The target is a 2OG-Fe(II) oxygenase family protein from Corynebacterium belfantii, or possibly one domain of it. Its binding site spans a helical surface, neighbouring strands and the loops around them.

Target sequence: MTQITTWSEERWALRSDNSVALVDKQEFEATPASLRFSYSDSLRAGVEPALAVRDLLSGIRSRDVADAFSHAYGSKIEYKSSDVARYRYGHYLRRHADTFADRVFGVLTFLSPDWSHSHGGELVVEAPDGSVDCIAPEPGALAMLPIQPGFQHLVSRIRTSDWVRFSVASHFSKGESDFSKADAGEII

Starting 63-residue minibinder: MDDDDDDDDGPNFVFYLRPREPIDPDDPDFPDRIFALIRELLRARRRRRRSGRRRRLVRLYVD

The two are predicted to dock like this:
């Protein structure tokens, strides 16, 4: 348990258009909520995640996993990146779309024990037809999200100070026969 | 009939797989348990594509 909680830094982030800026907490709290989201990301700034998370990432990046997805999709699928995220009390990820030209889907793994509805941190997915699915971040659960036009998602606010949301979001893309547009950013 | 107007942009199902018992992230088997879920996801995805179902979210509980 403590291995996941060895993360050292909190990040306060503002999102506008296609950019993410790290700010201090005072500036974050002074900015309208529609521009705010925050979480910790241990894969930036040189902080290593716990051993179990490192083993998970090593396996997710493996050729065996990419080959399995490629077989299921009928085309070459490649691992692109992972975000290892921590949400504490008051943190959230505002509604957005991950529309990148070469991305096909994301795979999310939820790592936090003892989740209950009072904690918040639900993954809310909005489909193009307006339907909404609410996915509880239960420990060890896995979600796969398509990255396609018209899908949007958010992470609801963490509502208690005695629970911390940990997750790994891994993104996969088609392998190219042609050059694709470069990624602008990687956020879930 | 096979021509369904609910044709979307291809396979766009949201999958949620939950182990019947919560998986402790400190368990040495945690990565292998997650990879087992990925295998079940791919198996379930193949079944959904063949059936032509309209529902976007598929929930599975895995031993």
């Amino acid at each position: 348990m403590t291995q996941i909680t060895t993360w050292s830094e909190e990040r306060w982030a503002l999102r506008s258009d296609n950019s993410v800026a790290l700010v201090d907490k005072q500036e974050f709290e002074a900015t309208p909520a529609s521009l705010r989201f925050s979480y910790s990301d241990s894969l930036r700034a040189g902080v290593e995640p716990a051993l179990a998370v490192r083993d998970l990432l090593s396996g997710i990046r493996s050729r065996d996993v990419a080959d399995a997805f490629s077989h299921a999709y009928g085309s070459k699928i490649e691992y692109k990146s992972s975000d290892v995220a921590r949400y504490r009390y008051g943190h959230y990820l505002r509604r957005h779309a991950d529309t990148f030209a070469d991305r096909v889907f994301g795979v999310l793994t939820f790592l936090s024990p003892d989740w209950s509805h009072s904690h918040g941190g639900e993954l809310v997915v909005e489909a193009p037809d307006g339907s909404v699915d609410c996915i509880a971040p239960e420990p060890g659960a896995l979600a796969m999200l398509p990255i396609q036009p018209g899908f949007q998602h958010l992470v609801s606010r963490i509502r208690t100070s005695d629970w911390v949301r940990f997750s790994v979001a891994s993104h996969f893309s088609k392998g190219e026969s042609d050059f694709s547009k470069a990624d602008a950013g990687e956020i879930i | 009939m096979d021509d369904d107007d609910d044709d979307d942009d291809g396979p766009n199902f949201v999958f949620y797989l939950r182990p019947r018992e919560p998986i402790d992230p400190d368990d040495p088997d945690f990565p292998d348990r997650i990879f087992a879920l990925i295998r079940e996801l791919l198996r379930a995805r193949r079944r959904r594509r063949r059936s032509g179902r309209r529902r976007r979210l598929v929930r599975l509980y895995v031993d």

The binder lays its first strand alongside the target's Leu142 to Met144, and its helix across the target's Leu56 and Phe69. All structures and binding changes here are computed, not measured.

The first mutant carries p.Leu37Lys and p.Arg59Gly, and its predicted binding is down from the starting design. Binder Leu37, in the helix, rested against the target's Leu142, while Arg59, in the second strand, hydrogen-bonded to the backbone of target Cys134. The mutant has no reliable pose. A charge beside leucine may be costly, but the two mutations cannot be separated.

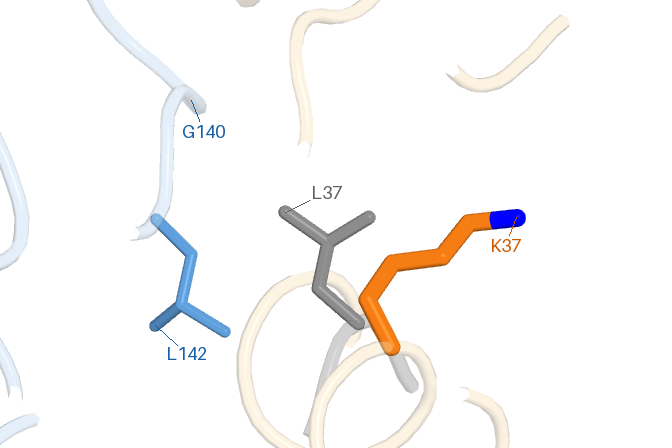
p.Leu37Lys near target Gly140 and Leu142, with the old side chain gray, the new one orange and target residues blue. Dashes in these pictures mark polar contacts in a single prediction; the text follows the consensus of the predictions, so the two can differ.

With p.Tyr16Lys introduced, predicted affinity falls. This first-strand tyrosine covered the target's Ile135 and Ala141 and hydrogen-bonded to the Ala136 backbone. With lysine, the complex cannot be placed confidently, suggesting that a flexible, charged chain substitutes poorly for a ring on this nonpolar patch.

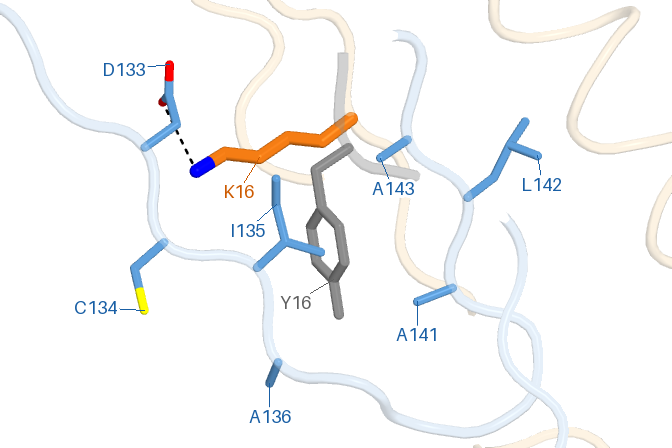
p.Tyr16Lys near target Ile135, Ala136 and Ala141.

With p.Ile23Phe and p.Arg45Tyr, the binder is predicted to grip the target far better. In the loop, Ile23 touched only the target's Gly140, whereas phenylalanine also reaches Leu111 and Pro139. In the helix, Tyr45 gives up arginine's hydrogen bond to the target's Ala72 backbone but lies against Ala72, Tyr73 and Met144. Both rings plausibly bury more nonpolar surface, though their shares are unknown. Both are carried forward.

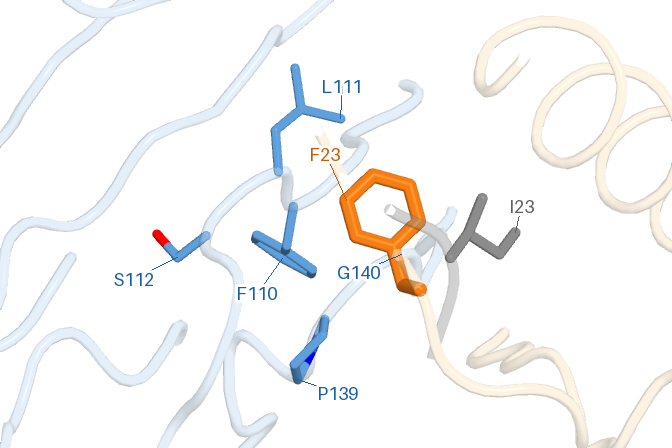
p.Ile23Phe near target Leu111, Pro139 and Gly140.

Combining p.Tyr16Phe, p.Leu42Tyr, p.Tyr45Phe and p.Arg55Lys leaves predicted binding flat against the best design so far. Phe16 keeps the ring contacts but loses a hydrogen bond that tyrosine had come to make with the target's Glu138. Tyr42 trades target Phe69 for Ala72 and a hydrogen bond to His71, while Phe45 adds Phe69 and Phe105. Lys55 loses a marginal loop contact. Gains and losses may cancel, and none of these mutations is kept.

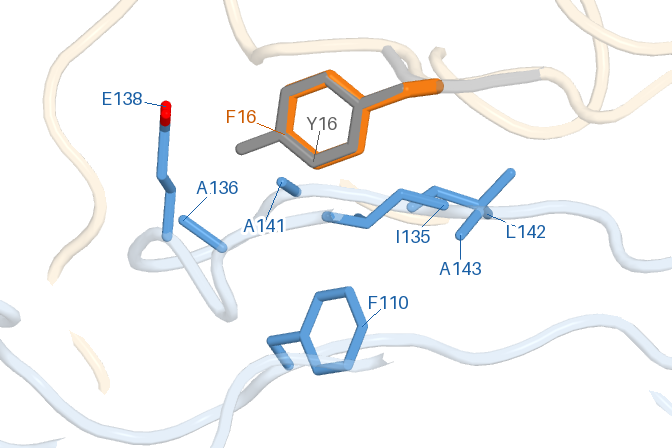
p.Tyr16Phe near target Ile135, Glu138 and Ala141.

With p.Asp6Leu and p.Phe30Lys introduced, predicted affinity falls sharply, and no dependable pose emerges. Binder Asp6, in the opening loop, had no lasting contact, whereas Phe30, in the helix, sat against the target's Ala52 and Leu111. Replacing that ring with a charge is the likelier cause, although it is not tested alone.

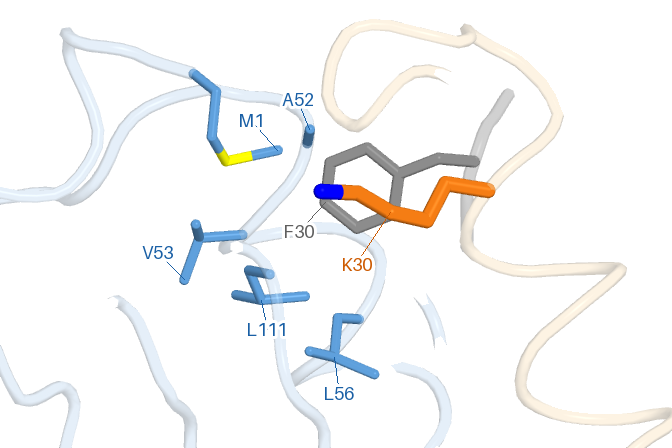
p.Phe30Lys near target Ala52 and Leu111.

With p.Leu41Trp and p.Arg46Tyr, the modelled grip is far worse. Binder Leu41, in the helix, fitted among the target's Phe69, Leu142 and Met144. Tryptophan loses Leu142 and reaches Phe105 and Val107, while Tyr46 adds target His71 to its Ala72 contact. The added contacts do not explain the decline, though tryptophan may be too bulky here.

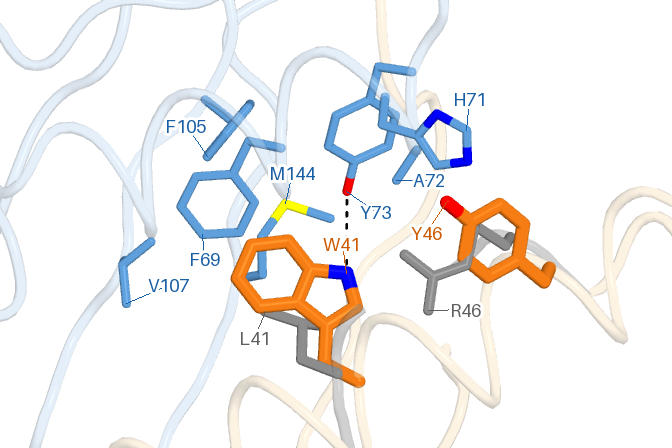
p.Leu41Trp and p.Arg46Tyr near target Phe69, His71, Ala72, Phe105 and Met144.

The pair p.Asp9Asn and p.Leu41Ala sends predicted binding far below the best design so far. Binder position 9, in a loop, only grazes the target with either residue. Ala41 loses the target's Phe69 and Leu142 and merely brushes Met144, so an underfilled hydrophobic pocket is the more probable explanation.

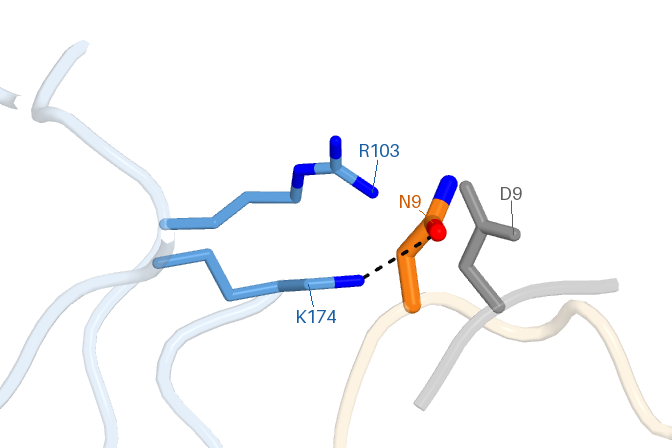
p.Asp9Asn near target Arg103 and Lys174, with the old binder laid onto the new pose.

With p.Arg46Lys introduced, predicted affinity holds steady. Lysine preserves this helix position's positive charge and its contact with the target's Ala72, and adds a hydrogen bond to His71. Such a bond may gain little if water competes for both partners. Arginine stays.

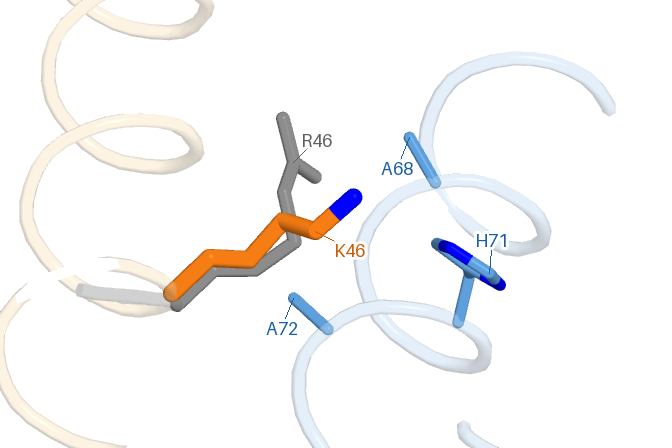
p.Arg46Lys near target His71 and Ala72.

With p.Leu41Gln, the binder is expected to grip far worse. Glutamine is close to leucine in size, yet keeps no stable contact with the target's Phe69, Leu142 or Met144. This single mutation shows that the position matters, probably because a polar amide suits those nonpolar neighbours poorly. Together with the alanine and tryptophan mutants, it suggests a need for both the right size and hydrophobicity.

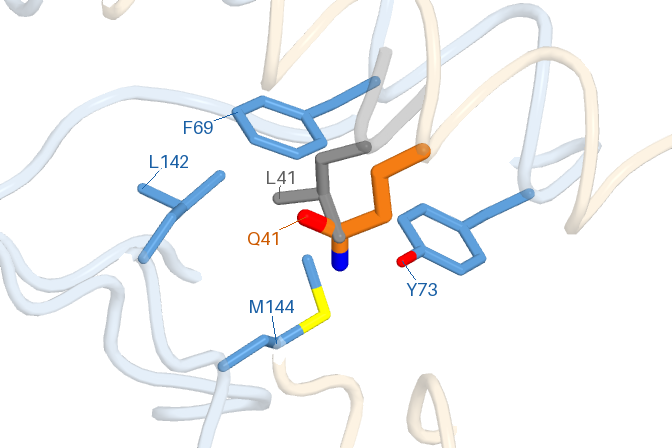
p.Leu41Gln near target Phe69, Leu142 and Met144.

Together, p.Arg18His, p.Phe23Gln, p.Leu37Gln and p.Leu42Ile put predicted binding far down. In the first strand, His18 loses arginine's salt bridge to the target's Glu138. Gln23 no longer reaches target Leu111, and Gln37 exchanges contact with Ala141 and Leu142 for a hydrogen bond to the Gly140 backbone. Ile42 retains leucine's partners. The lost charge pair and lost nonpolar contacts could all contribute.

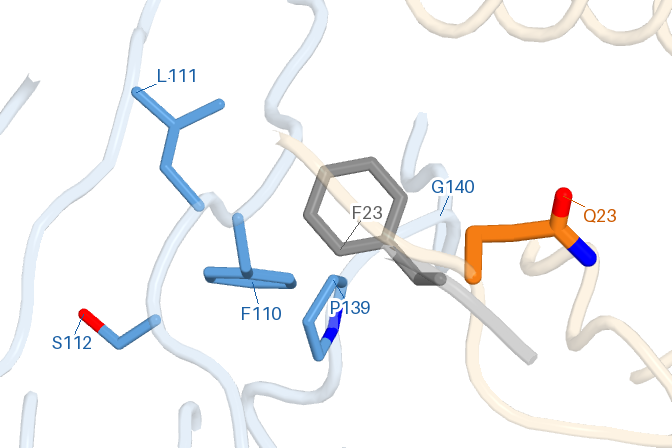
p.Phe23Gln near target Leu111, Pro139 and Gly140.

With p.Gly10Pro, p.Phe15Trp, p.Leu17Phe and p.Pro25Asp introduced, predicted affinity drops steeply, leaving no trustworthy pose. Binder Phe15 and Leu17 made backbone hydrogen bonds to the target's Met144 and Leu142. In the loops, Gly10 bonded through its backbone to target Tyr73, and Pro25 touched Met1 and Pro113. Larger side chains might disturb the strand pairing, and proline lacks a backbone NH, but no single cause is isolated.

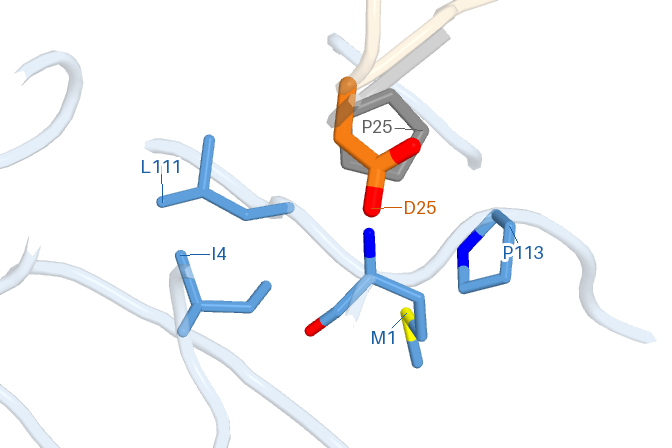
p.Pro25Asp near target Met1 and Pro113, with the mutant laid onto the earlier design's pose.

With p.Phe30Leu, p.Phe35Ile, p.Leu37Val and p.Leu57Val, the predicted grip is far worse and the pose uncertain. The three helix residues covered the target's Ala52, Leu111, Leu56, Gly59, Ala141 and Leu142, while second-strand Leu57 met Asp133 and Ile135. Every replacement is hydrophobic but smaller, so together they may leave gaps. Isoleucine and valine also favor helices less than leucine does.

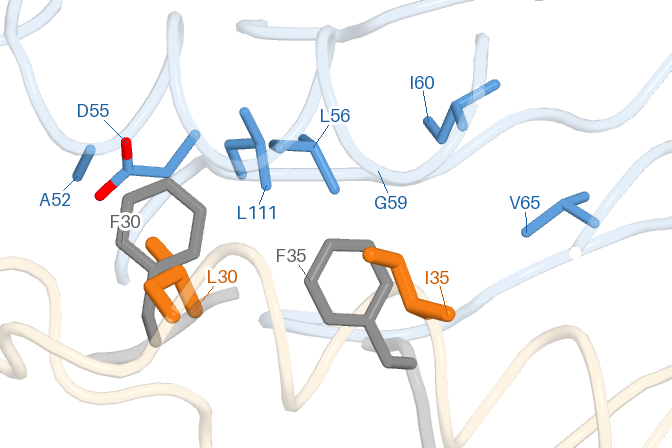
p.Phe30Leu and p.Phe35Ile near target Ala52, Leu56, Gly59 and Leu111, with the mutant laid onto the earlier design's pose.

The set p.Asp9Thr, p.Pro11Tyr, p.Arg18Lys and p.Pro25Leu leaves predicted binding about level. Thr9 remains peripheral. Tyr11 keeps the target's Tyr73 but swaps Phe105 and Met144 for Val104 and Gln148, and Leu25 shifts from target Met1 and Pro113 to Ile4 and Val53. Lys18 preserves the salt bridge to target Glu138. These loops appear to tolerate some exchange of partners, but the set is not adopted.

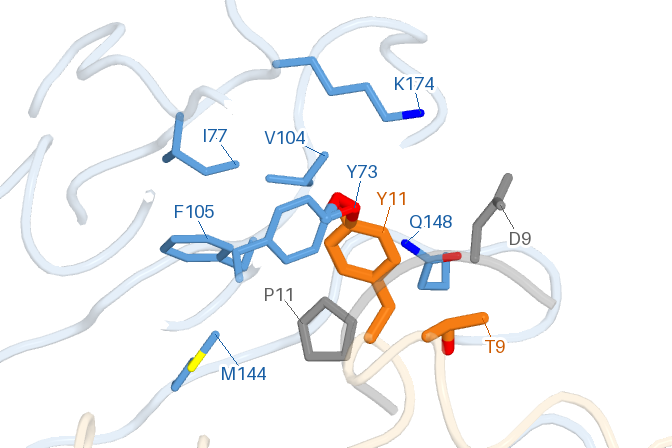
p.Pro11Tyr and p.Asp9Thr near target Tyr73, Val104 and Gln148.

With p.Arg59Asp introduced, predicted affinity rises. By now Arg59 only skims the target's Cys134, and aspartate makes no persistent contact. Elsewhere, binder Tyr16 moves its hydrogen bond from target Glu138 back to the Ala136 backbone. The contacts do not clearly explain the gain, which may be indirect. The mutation is carried forward.

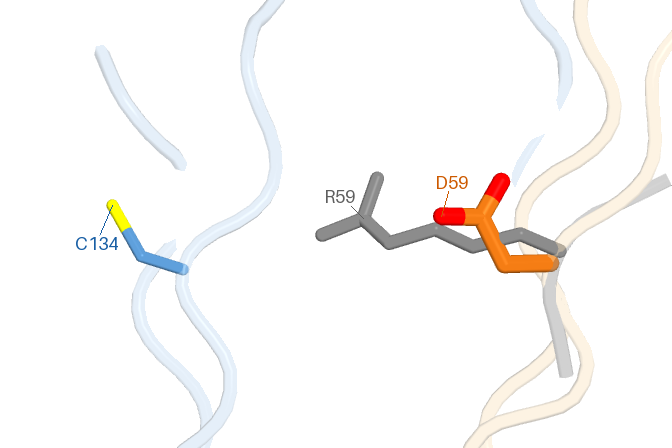
p.Arg59Asp near target Cys134.

With p.Asp24Thr, p.Pro31Val, p.Ile34Thr and p.Leu57Phe, the binder is predicted to grip better. Loop residue Thr24 gains a contact with the target's Pro113, and Phe57 spans Asp133 and Ile135 where leucine now met only Asp133. In the helix, Val31 retains only target Asp55, and Thr34 only Leu56. The new contacts may outweigh these losses, and removing proline may ease the helix, but the credit cannot be divided. All four are kept.

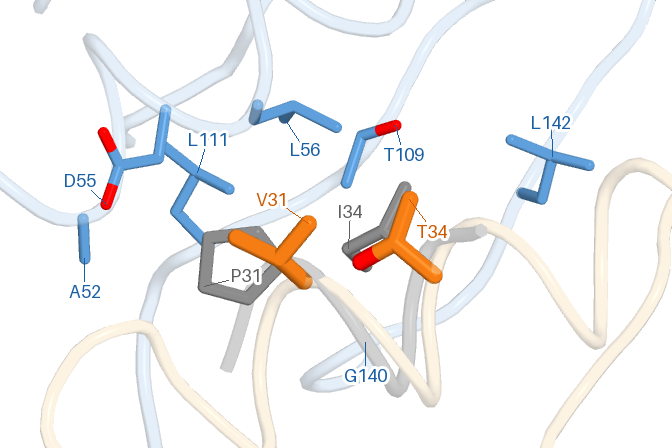
p.Ile34Thr and p.Pro31Val near target Asp55, Leu56, Thr109 and Gly140.

The best design overall carries p.Ile23Phe, p.Asp24Thr, p.Pro31Val, p.Ile34Thr, p.Arg45Tyr, p.Leu57Phe and p.Arg59Asp. It is predicted to bind far better than the start, with a confidently modelled interface.

Final sequence: MDDDDDDDDGPNFVFYLRPREPFTPDDPDFVDRTFALIRELLRAYRRRRRSGRRRRFVDLYVD

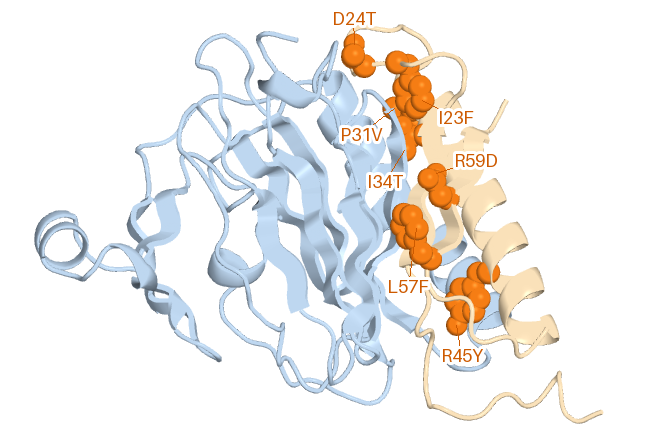
The final complex, with the target pale blue, the binder pale orange and side chains that differ from the start as orange spheres.

For this target, the predictions favor a binder that pairs its backbone with the target's Leu142 and Met144 through positions 17 and 15, beside a helix with a largely hydrophobic face. The clearest side-chain preferences are leucine at binder position 41, among target Phe69, Leu142 and Met144, and an aromatic ring at 16, over target Ile135 and Ala141. Combined mutations suggest, less firmly, rings at binder positions 23, 30, 35, 45 and 57, leucine at 37, and a positive charge at 18 facing target Glu138. At binder position 59, aspartate is favored over arginine for unclear reasons. The predictions argue against charged or polar replacements at 16, 30, 37 and 41, against shrinking several hydrophobic anchors at once, and against adding bulk at 41 merely to gain contacts.